Q: The target is a bacterial winged helix-turn-helix domain-containing protein, possibly just one domain of it: MLTHIGITAGEIWQYLDQKESATLDELVRNIKKPRELVLMSLGWLSREGHVSVGDEHSNYVARLSSSSHA

The starting antibody Fv, numbered sequentially along each chain, is: VH: QVQLQQPGAEVVKPGASVRLSCKASGYTSLIQFINWVKQRPGQGLEWIGNIDLLSGKTNHNEKFKSKATLTADTSSSTAYMQLSSLTSDDSAVYYCARYNFKLIAFDYWGQGTTLTVSS VL: DVQMTQSPASLSVSVGETVTITCRASENIKNRLAWYQQKQGKSPQLLVYAASNLAAGVPSRFSGSGSGTQYSLKINSLQSEDFGSYYCQHGKLSSPTFGSGTKLEIK

Here is the predicted structure of the unmutated complex.
Amino acid sequence: MLTHIGITAGEIWQYLDQKESATLDELVRNIKKPRELVLMSLGWLSREGHVSVGDEHSNYVARLSSSSHA
Amino acid sequence: QVQLQQPGAEVVKPGASVRLSCKASGYTSLIQFINWVKQRPGQGLEWIGNIDLLSGKTNHNEKFKSKATLTADTSSSTAYMQLSSLTSDDSAVYYCARYNFKLIAFDYWGQGTTLTVSS
Amino acid sequence: DVQMTQSPASLSVSVGETVTITCRASENIKNRLAWYQQKQGKSPQLLVYAASNLAAGVPSRFSGSGSGTQYSLKINSLQSEDFGSYYCQHGKLSSPTFGSGTKLEIK
């Protein structure tokens, strides 16, 4: 499970490194991994401060974190 | 504590290949990109490419695509770079460095391997 | 790939002086810019990330600034341990690029 989360998190980061933001639906479609795994990997990325995740009209939007680190 | 261990020196003959290693320890992230950087004597830093230790996915500087092959052994947390068809232009210090996603920067560097290509 | 133009190539300065090193990107890099210090015979070390944030343990006499395509590293009241080479970098995962470097030498 952690290996799968790590691989998926890396793929999400690489996508956002190129695109800067994406909805959950865009991530699932483009990374081609199960939605649950994408959500777990986004949760990990958000906890680590790598991305921010907002809720916009029942669709999560992931963005690269700006460089404000606490 | 994150550490990247590299052998200090390698001496090889022209035309041969060499495989340089970078052993990572103390990692706490699930995303483990290791970058390779070349520095010729008295010259600047030149990015070669990177590899994710977990997935084996790579990114390459196009200049080095035919020269350098990047691999990883996930079980030993070790990145490898093979340099082929060595010439004196390949004599340099080769660093490995960790990509830190929070910082969008290389926050830990190995000590570097000094490669000497000599007849 | 983003080209990073760093200047000056070298500086000869005295302890106590203030130094500014500049880095220009060929396109907007949205503050994804790092600065590294390399002392002679040593590995590079991270000084500044995200254009303006000091890495852990870096003295406050260092500061980074800039946005868009123009970035600077400033060293106030230069100390003897600050001599060496400095590199800027566009911190993109898939294609990071370094500036050509600035050598700080004792006058």

How does it sit?

A: Heavy-chain Leu30, Ile31 and Leu54 cover a helical patch including target Gly6, Ile7, Gly10 and Trp44. Heavy-chain Phe101 and Ile104 and light-chain Leu93 gather around target Trp13, while light-chain Lys30 pairs with target Glu20. All structures and outcomes here come from computation, not experiment.

Q: What is your verdict on heavy-chain Asp52→Phe + Phe106→Trp?

A: Very favourable; predicted binding rises sharply, and this becomes the reference. In CDR-H2, Asp52 has no steady contact, whereas Phe52 rests on target Ile7 and Gly10, plausibly because glycine leaves room for a ring. Neither residue at 106 makes steady contact, but the pose shifts, and neither substitution can be credited alone.

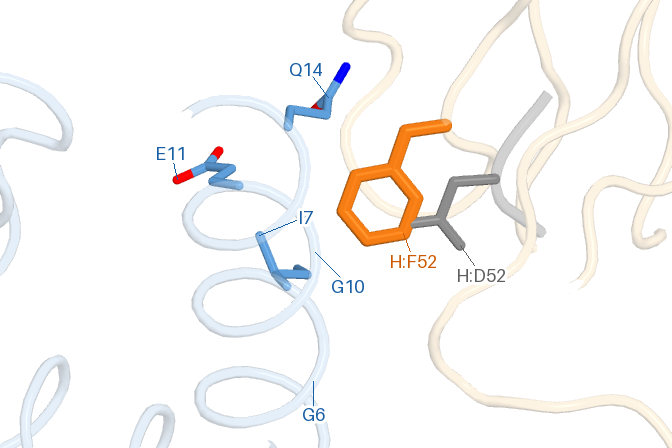
Heavy-chain Asp52→Phe near target Ile7 and Gly10, with the old side chain gray, the new one orange and target residues blue. The close-ups each come from a single predicted structure, whose polar contacts are dashed; the text goes by what most predictions agree on, which may be fewer bonds.

Q: Does the heavy-chain Phe101→Leu variant hold the target more tightly?

A: Seemingly yes, by prediction, and it becomes the reference. This CDR-H3 residue keeps target Trp13 and trades Trp44 and Glu48 for His50. Heavy-chain Leu30 and Leu54 regain contacts lost in the previous variant, so the smaller side chain may let neighbouring loops settle.

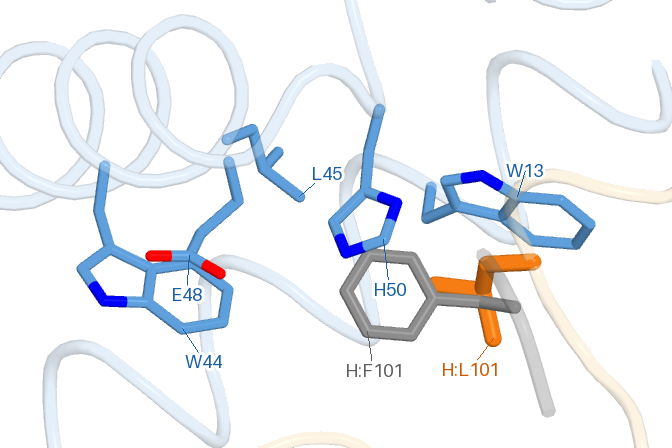
Heavy-chain Phe101→Leu among target Trp13, Trp44, Glu48 and His50.

Q: True or false: heavy-chain Ser55→Ile and the reference bind about equally.

A: False; the variant is predicted to bind far worse. Both residues touch target Ile7, but neighbouring heavy-chain Leu54 loses target Thr3. A branched side chain may crowd CDR-H2, though the contacts hardly explain so large a drop.

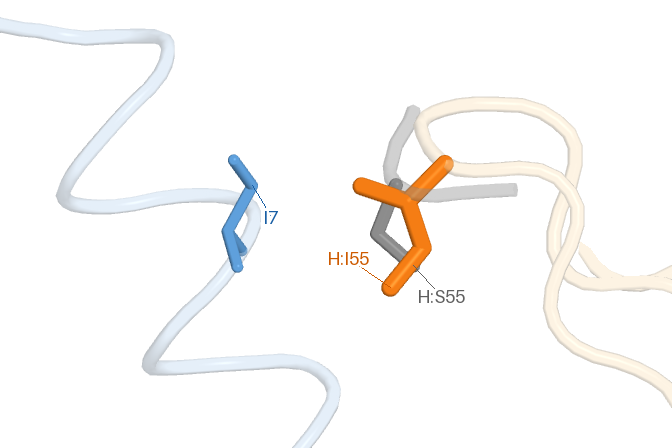
Heavy-chain Ser55→Ile beside target Ile7.

Q: Is heavy-chain Phe33→Pro + light-chain Lys30→Gln + Arg32→Phe an upgrade or a downgrade?

A: A large predicted downgrade, with no reliable placement on the target. In the reference, Phe33 meets target Gln14, while Lys30 and Arg32 in CDR-L1 form salt bridges with target Glu20 and Asp17. Removing both charges could be costly, as could putting proline into CDR-H1.

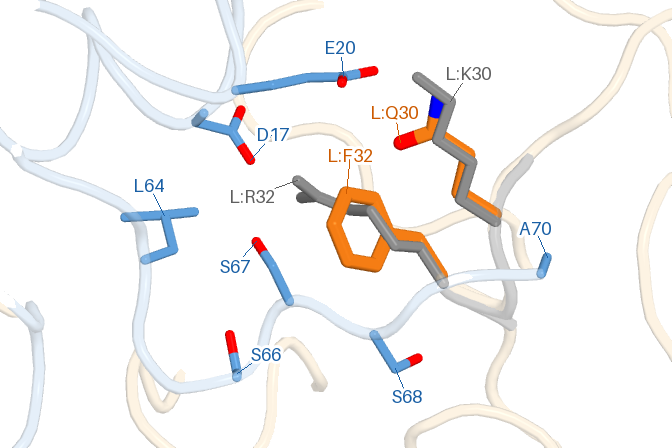
Light-chain Arg32→Phe and Lys30→Gln near target Asp17 and Glu20, with the variant laid onto the reference's pose.

Q: Should heavy-chain Asn59→Gln + light-chain Lys30→Phe + Leu93→Lys count as a gain-of-binding variant?

A: No, it loses predicted binding. Phe30 gives up the salt bridge to target Glu20 and only grazes Ser68. Lys93 keeps leucine's contacts and adds a hydrogen bond to target Gln14, while Gln59 stays marginal, like asparagine. The lost charge pair is a plausible cause, though not isolated.

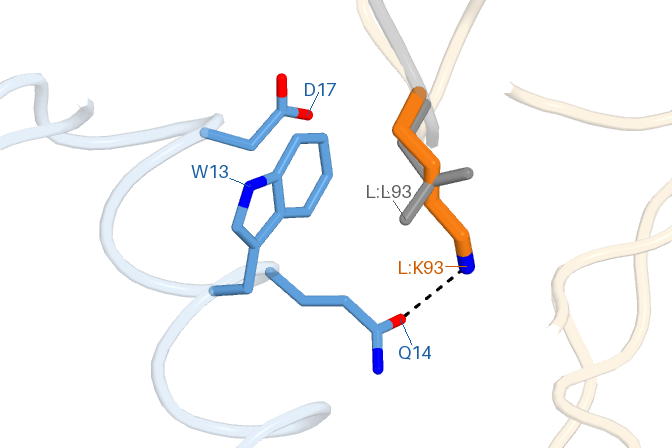
Light-chain Leu93→Lys beside target Trp13, Gln14 and Asp17.

Q: How do you judge heavy-chain Leu30→Pro + Phe52→Ile + light-chain Arg32→Lys?

A: Very unfavourable; predicted binding falls steeply. Pro30 loses target Leu2, Ile52 loses Ile7 and only brushes Gly10 and Gln14, and Lys32 misses the Asp17 salt bridge despite keeping its charge. Each replacement may lack the necessary reach.

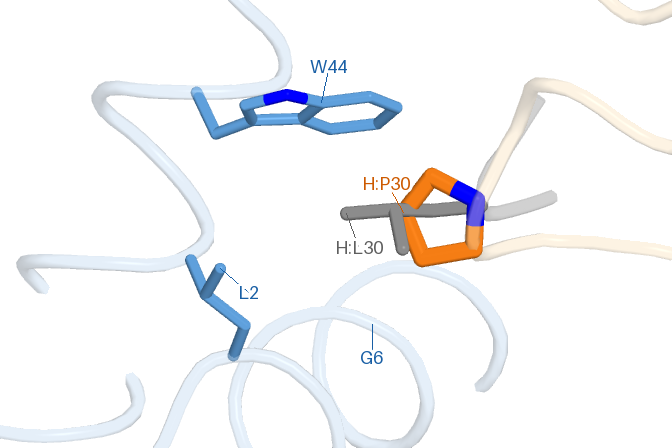
Heavy-chain Leu30→Pro near target Leu2, Gly6 and Trp44.

Q: Does heavy-chain Ser55→Met + light-chain Lys30→Trp grip more tightly?

A: Seemingly not; its modelled grip loosens greatly. Met55 adds target Glu11 to its Ile7 contact, and Trp30 exchanges the Glu20 salt bridge for contact with His69. Either bulk at 55 or the missing charge could be responsible.

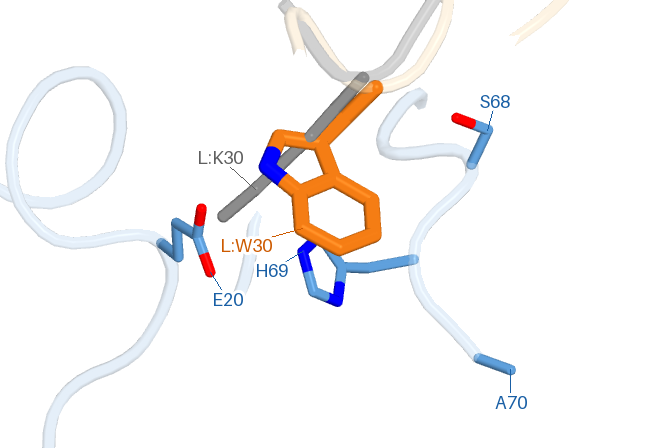
Light-chain Lys30→Trp near target Glu20 and His69.

Q: Claim: heavy-chain Ile31→Lys + Leu54→Ser binds about as well as the reference. True?

A: False; its expected binding is much weaker. Lys31 leaves target Ala9, Gly10 and Trp44 for Gly6 and Ile7, while Ser54 keeps Ile7 but loses Thr3 and Gly6. The pose shifts and heavy-chain Leu30 loses its contacts, suggesting that polar side chains suit this largely nonpolar patch poorly.

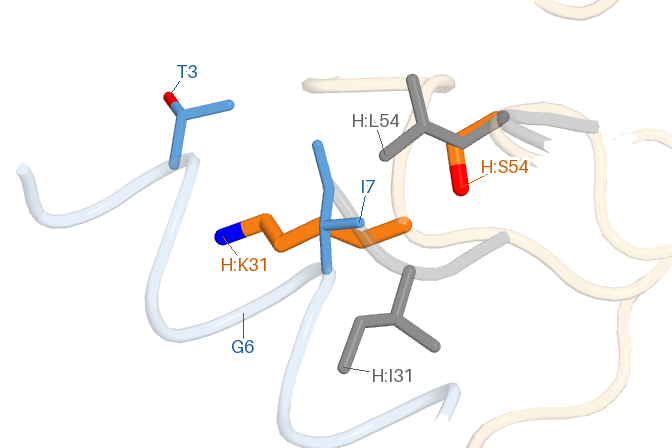
Heavy-chain Ile31→Lys and Leu54→Ser near target Thr3, Gly6 and Ile7, with the reference laid onto the new pose.

Q: Upgrade or downgrade: heavy-chain Leu30→Phe + Asn59→Met?

A: Neither; a predicted sideways move, so the reference stays. Phe30 covers target Leu2, Gly6 and Trp44 just as leucine does. Met59 meets target Gln14 more fully than asparagine, but light-chain Leu93 loses that residue, perhaps cancelling any benefit.

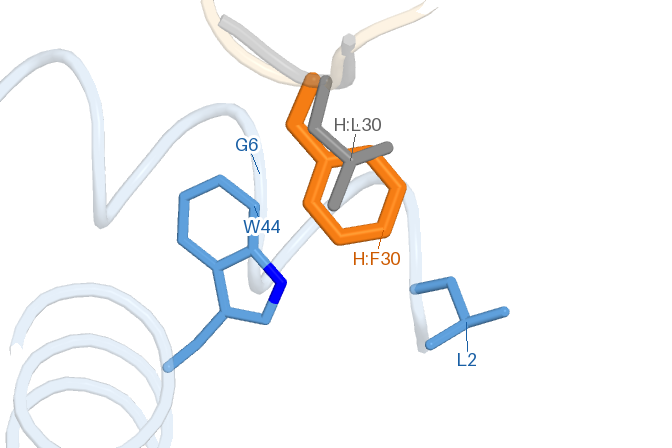
Heavy-chain Leu30→Phe against target Leu2, Gly6 and Trp44.

Q: Is heavy-chain Leu54→Phe a gain-of-binding variant?

A: No, the predicted loss is large. Leucine spans target Thr3, Gly6 and Ile7; phenylalanine keeps only Ile7, which heavy-chain Ser55 loses. New contacts from heavy-chain Phe33 and Tyr99 do not compensate. Shape appears to matter here as well as hydrophobicity.

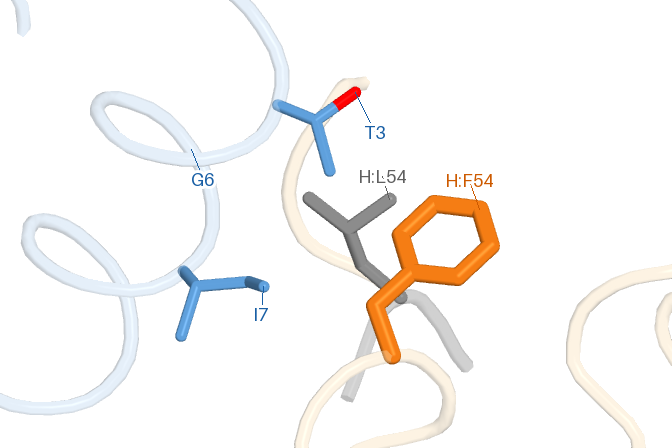
Heavy-chain Leu54→Phe beside target Thr3, Gly6 and Ile7.

Q: What verdict would you give light-chain Asn31→Asp?

A: Neutral; computed binding is flat. Asparagine only skims target Ala70, and aspartate makes no steady contact, so this CDR-L1 position probably contributes little.

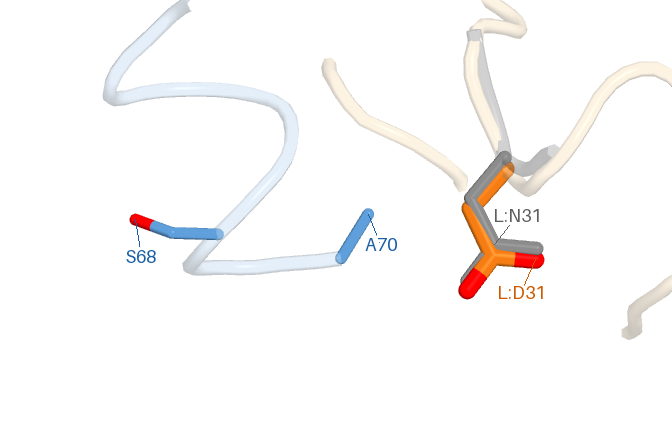
Light-chain Asn31→Asp near target Ser68 and Ala70.

Q: Does heavy-chain Leu30→Ile hold on more firmly?

A: Seemingly not; its predicted grip stays similar. Isoleucine keeps target Gly6 and Trp44 but drops Leu2, suggesting that this last contact is dispensable.

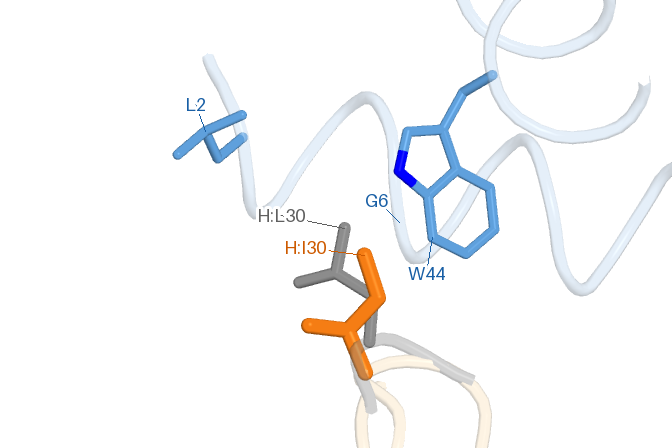
Heavy-chain Leu30→Ile near target Leu2, Gly6 and Trp44.

Q: True or false: heavy-chain Ser55→Tyr + Lys57→Leu roughly matches the reference.

A: False; it is predicted to bind far worse. Tyr55 still touches target Ile7, and Leu57 meets Gly10, Glu11 and Gln14, where lysine only grazes Gln14. However, heavy-chain Leu30 loses Leu2, Gly6 and Trp44. Added bulk in CDR-H2 may lever CDR-H1 away.

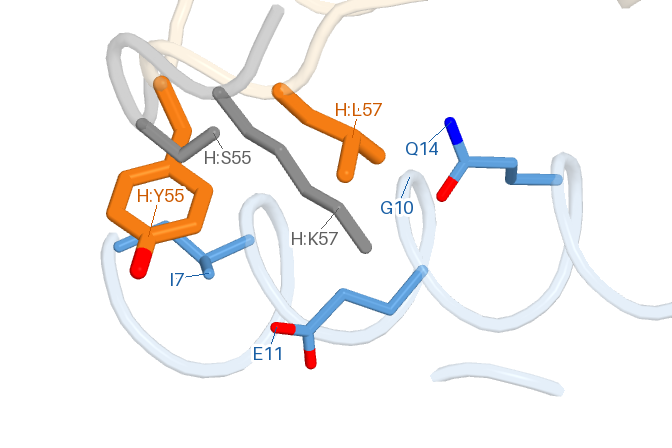
Heavy-chain Lys57→Leu and Ser55→Tyr near target Ile7, Gly10, Glu11 and Gln14.

Q: Is light-chain Arg32→Asn an upgrade or a downgrade?

A: A predicted downgrade. The salt bridge to target Asp17 disappears, and the short, neutral asparagine finds no steady partner. Light-chain Leu93 also slips from target Trp13 and Gln14 toward Asp17, so arginine may help position the light chain.

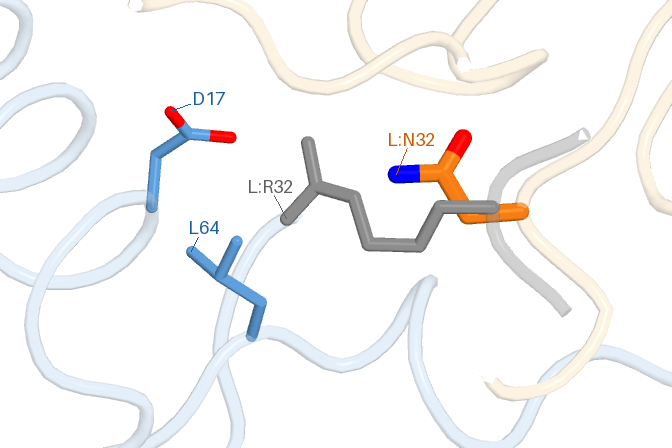
Light-chain Arg32→Asn near target Asp17 and Leu64.

Q: Does heavy-chain Ile104→Asn gain binding?

A: No, the predicted effect is neutral. Isoleucine in CDR-H3 lies against target Trp13 and Ser66, whereas asparagine only brushes Trp13 and Ser67. New contacts from light-chain Lys92 to target Asp17 and Ser94 to target Gln18 may offset that.

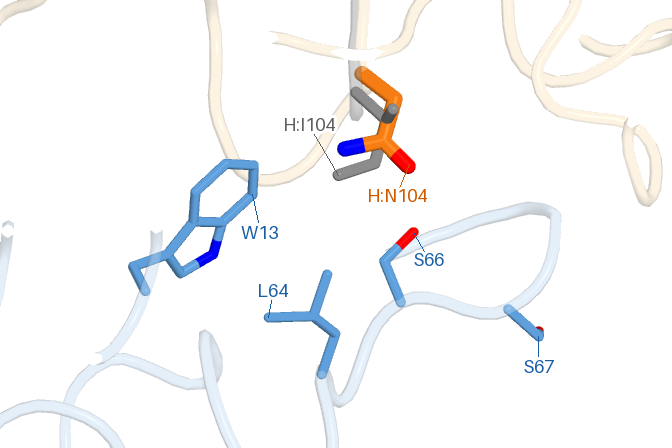
Heavy-chain Ile104→Asn near target Trp13, Ser66 and Ser67.

Q: What is the verdict on heavy-chain Tyr99→Phe + Leu101→Phe?

A: Unfavourable; modelled binding goes down. Both positions keep target Trp13, and 101 keeps His50, so the contacts do not explain it. The result agrees with the earlier preference for Leu101, although losing tyrosine's hydroxyl could also matter.

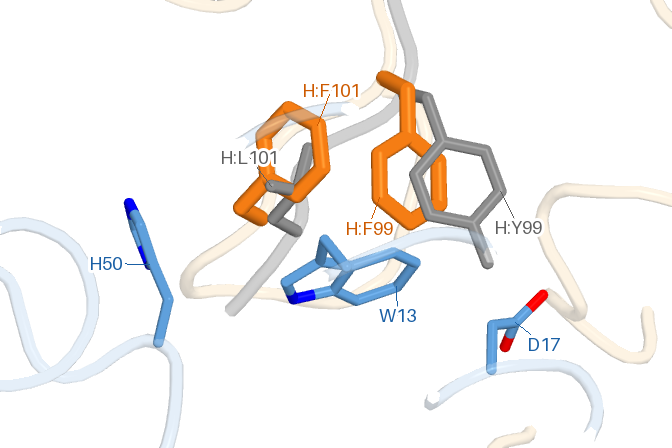
Heavy-chain Leu101→Phe and Tyr99→Phe near target Trp13 and His50.

Q: Does heavy-chain Ile104→Gln hold the target more tightly?

A: Seemingly yes, as modelled, and it becomes the reference. Glutamine gives up target Ser66 but keeps Trp13 and hydrogen-bonds to the Ser65 backbone. Being longer than asparagine, it can apparently do both jobs. Light-chain Lys92 and Ser94 also gain contacts with target Asp17.

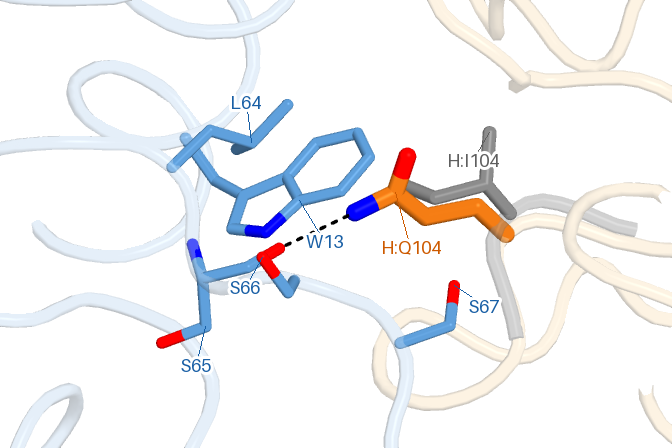
Heavy-chain Ile104→Gln beside target Trp13, Ser65 and Ser66.

Q: Claim: heavy-chain Ile31→Val + Gln104→His + light-chain Ser94→Thr and the reference bind about equally. True or false?

A: False; the variant is predicted to bind better and becomes the reference. Val31 retains target Ala9, Gly10 and Trp44. His104 preserves Trp13 and the Ser65 backbone bond, and adds Leu64. In CDR-L3, Thr94 keeps the hydrogen bonds to target Asp17 and loses the one to Gln18, but nestles against both residues and Gln14. Fuller packing may explain the gain, though no substitution is isolated.

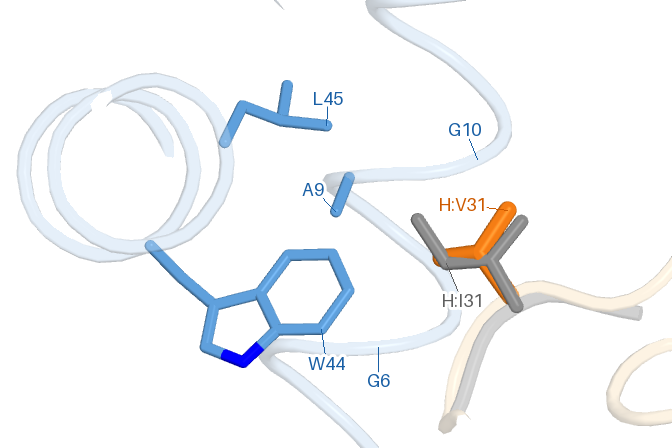
Heavy-chain Ile31→Val beside target Ala9, Gly10 and Trp44.

Q: Which design is best overall?

A: That last variant, with a confidently modelled interface and predicted binding far above the start. It carries heavy-chain Ile31→Val + Asp52→Phe + Phe101→Leu + Ile104→His + Phe106→Trp and light-chain Ser94→Thr.

Its sequence is: VH: QVQLQQPGAEVVKPGASVRLSCKASGYTSLVQFINWVKQRPGQGLEWIGNIFLLSGKTNHNEKFKSKATLTADTSSSTAYMQLSSLTSDDSAVYYCARYNLKLHAWDYWGQGTTLTVSS VL: DVQMTQSPASLSVSVGETVTITCRASENIKNRLAWYQQKQGKSPQLLVYAASNLAAGVPSRFSGSGSGTQYSLKINSLQSEDFGSYYCQHGKLTSPTFGSGTKLEIK

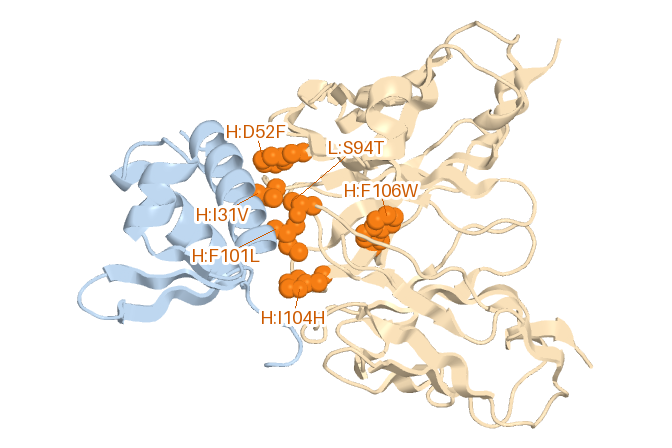
The final complex, with the target pale blue, the binder pale orange and side chains that differ from the start as orange spheres.

Q: What does this target want from a binder?

A: The predictions favour closely fitted nonpolar side chains over target Gly6, Ile7, Gly10 and Trp44: on the heavy chain, leucine or a similar hydrophobe at 30, valine or isoleucine at 31, phenylalanine at 52 and leucine at 54, with a small serine at 55. Around target Trp13, they favour heavy-chain Tyr99, Leu101, and glutamine or histidine at 104, which also reach the Ser65 backbone.

On the light chain, they favour Arg32 and Lys30 opposite target Asp17 and Glu20, and a hydroxyl at 94 for Asp17, though the evidence for Lys30 and Thr94 comes from combined substitutions. They argue against removing those positive charges, placing a ring at heavy-chain 54 or 101, enlarging heavy-chain 55, or putting polar residues on the nonpolar patch.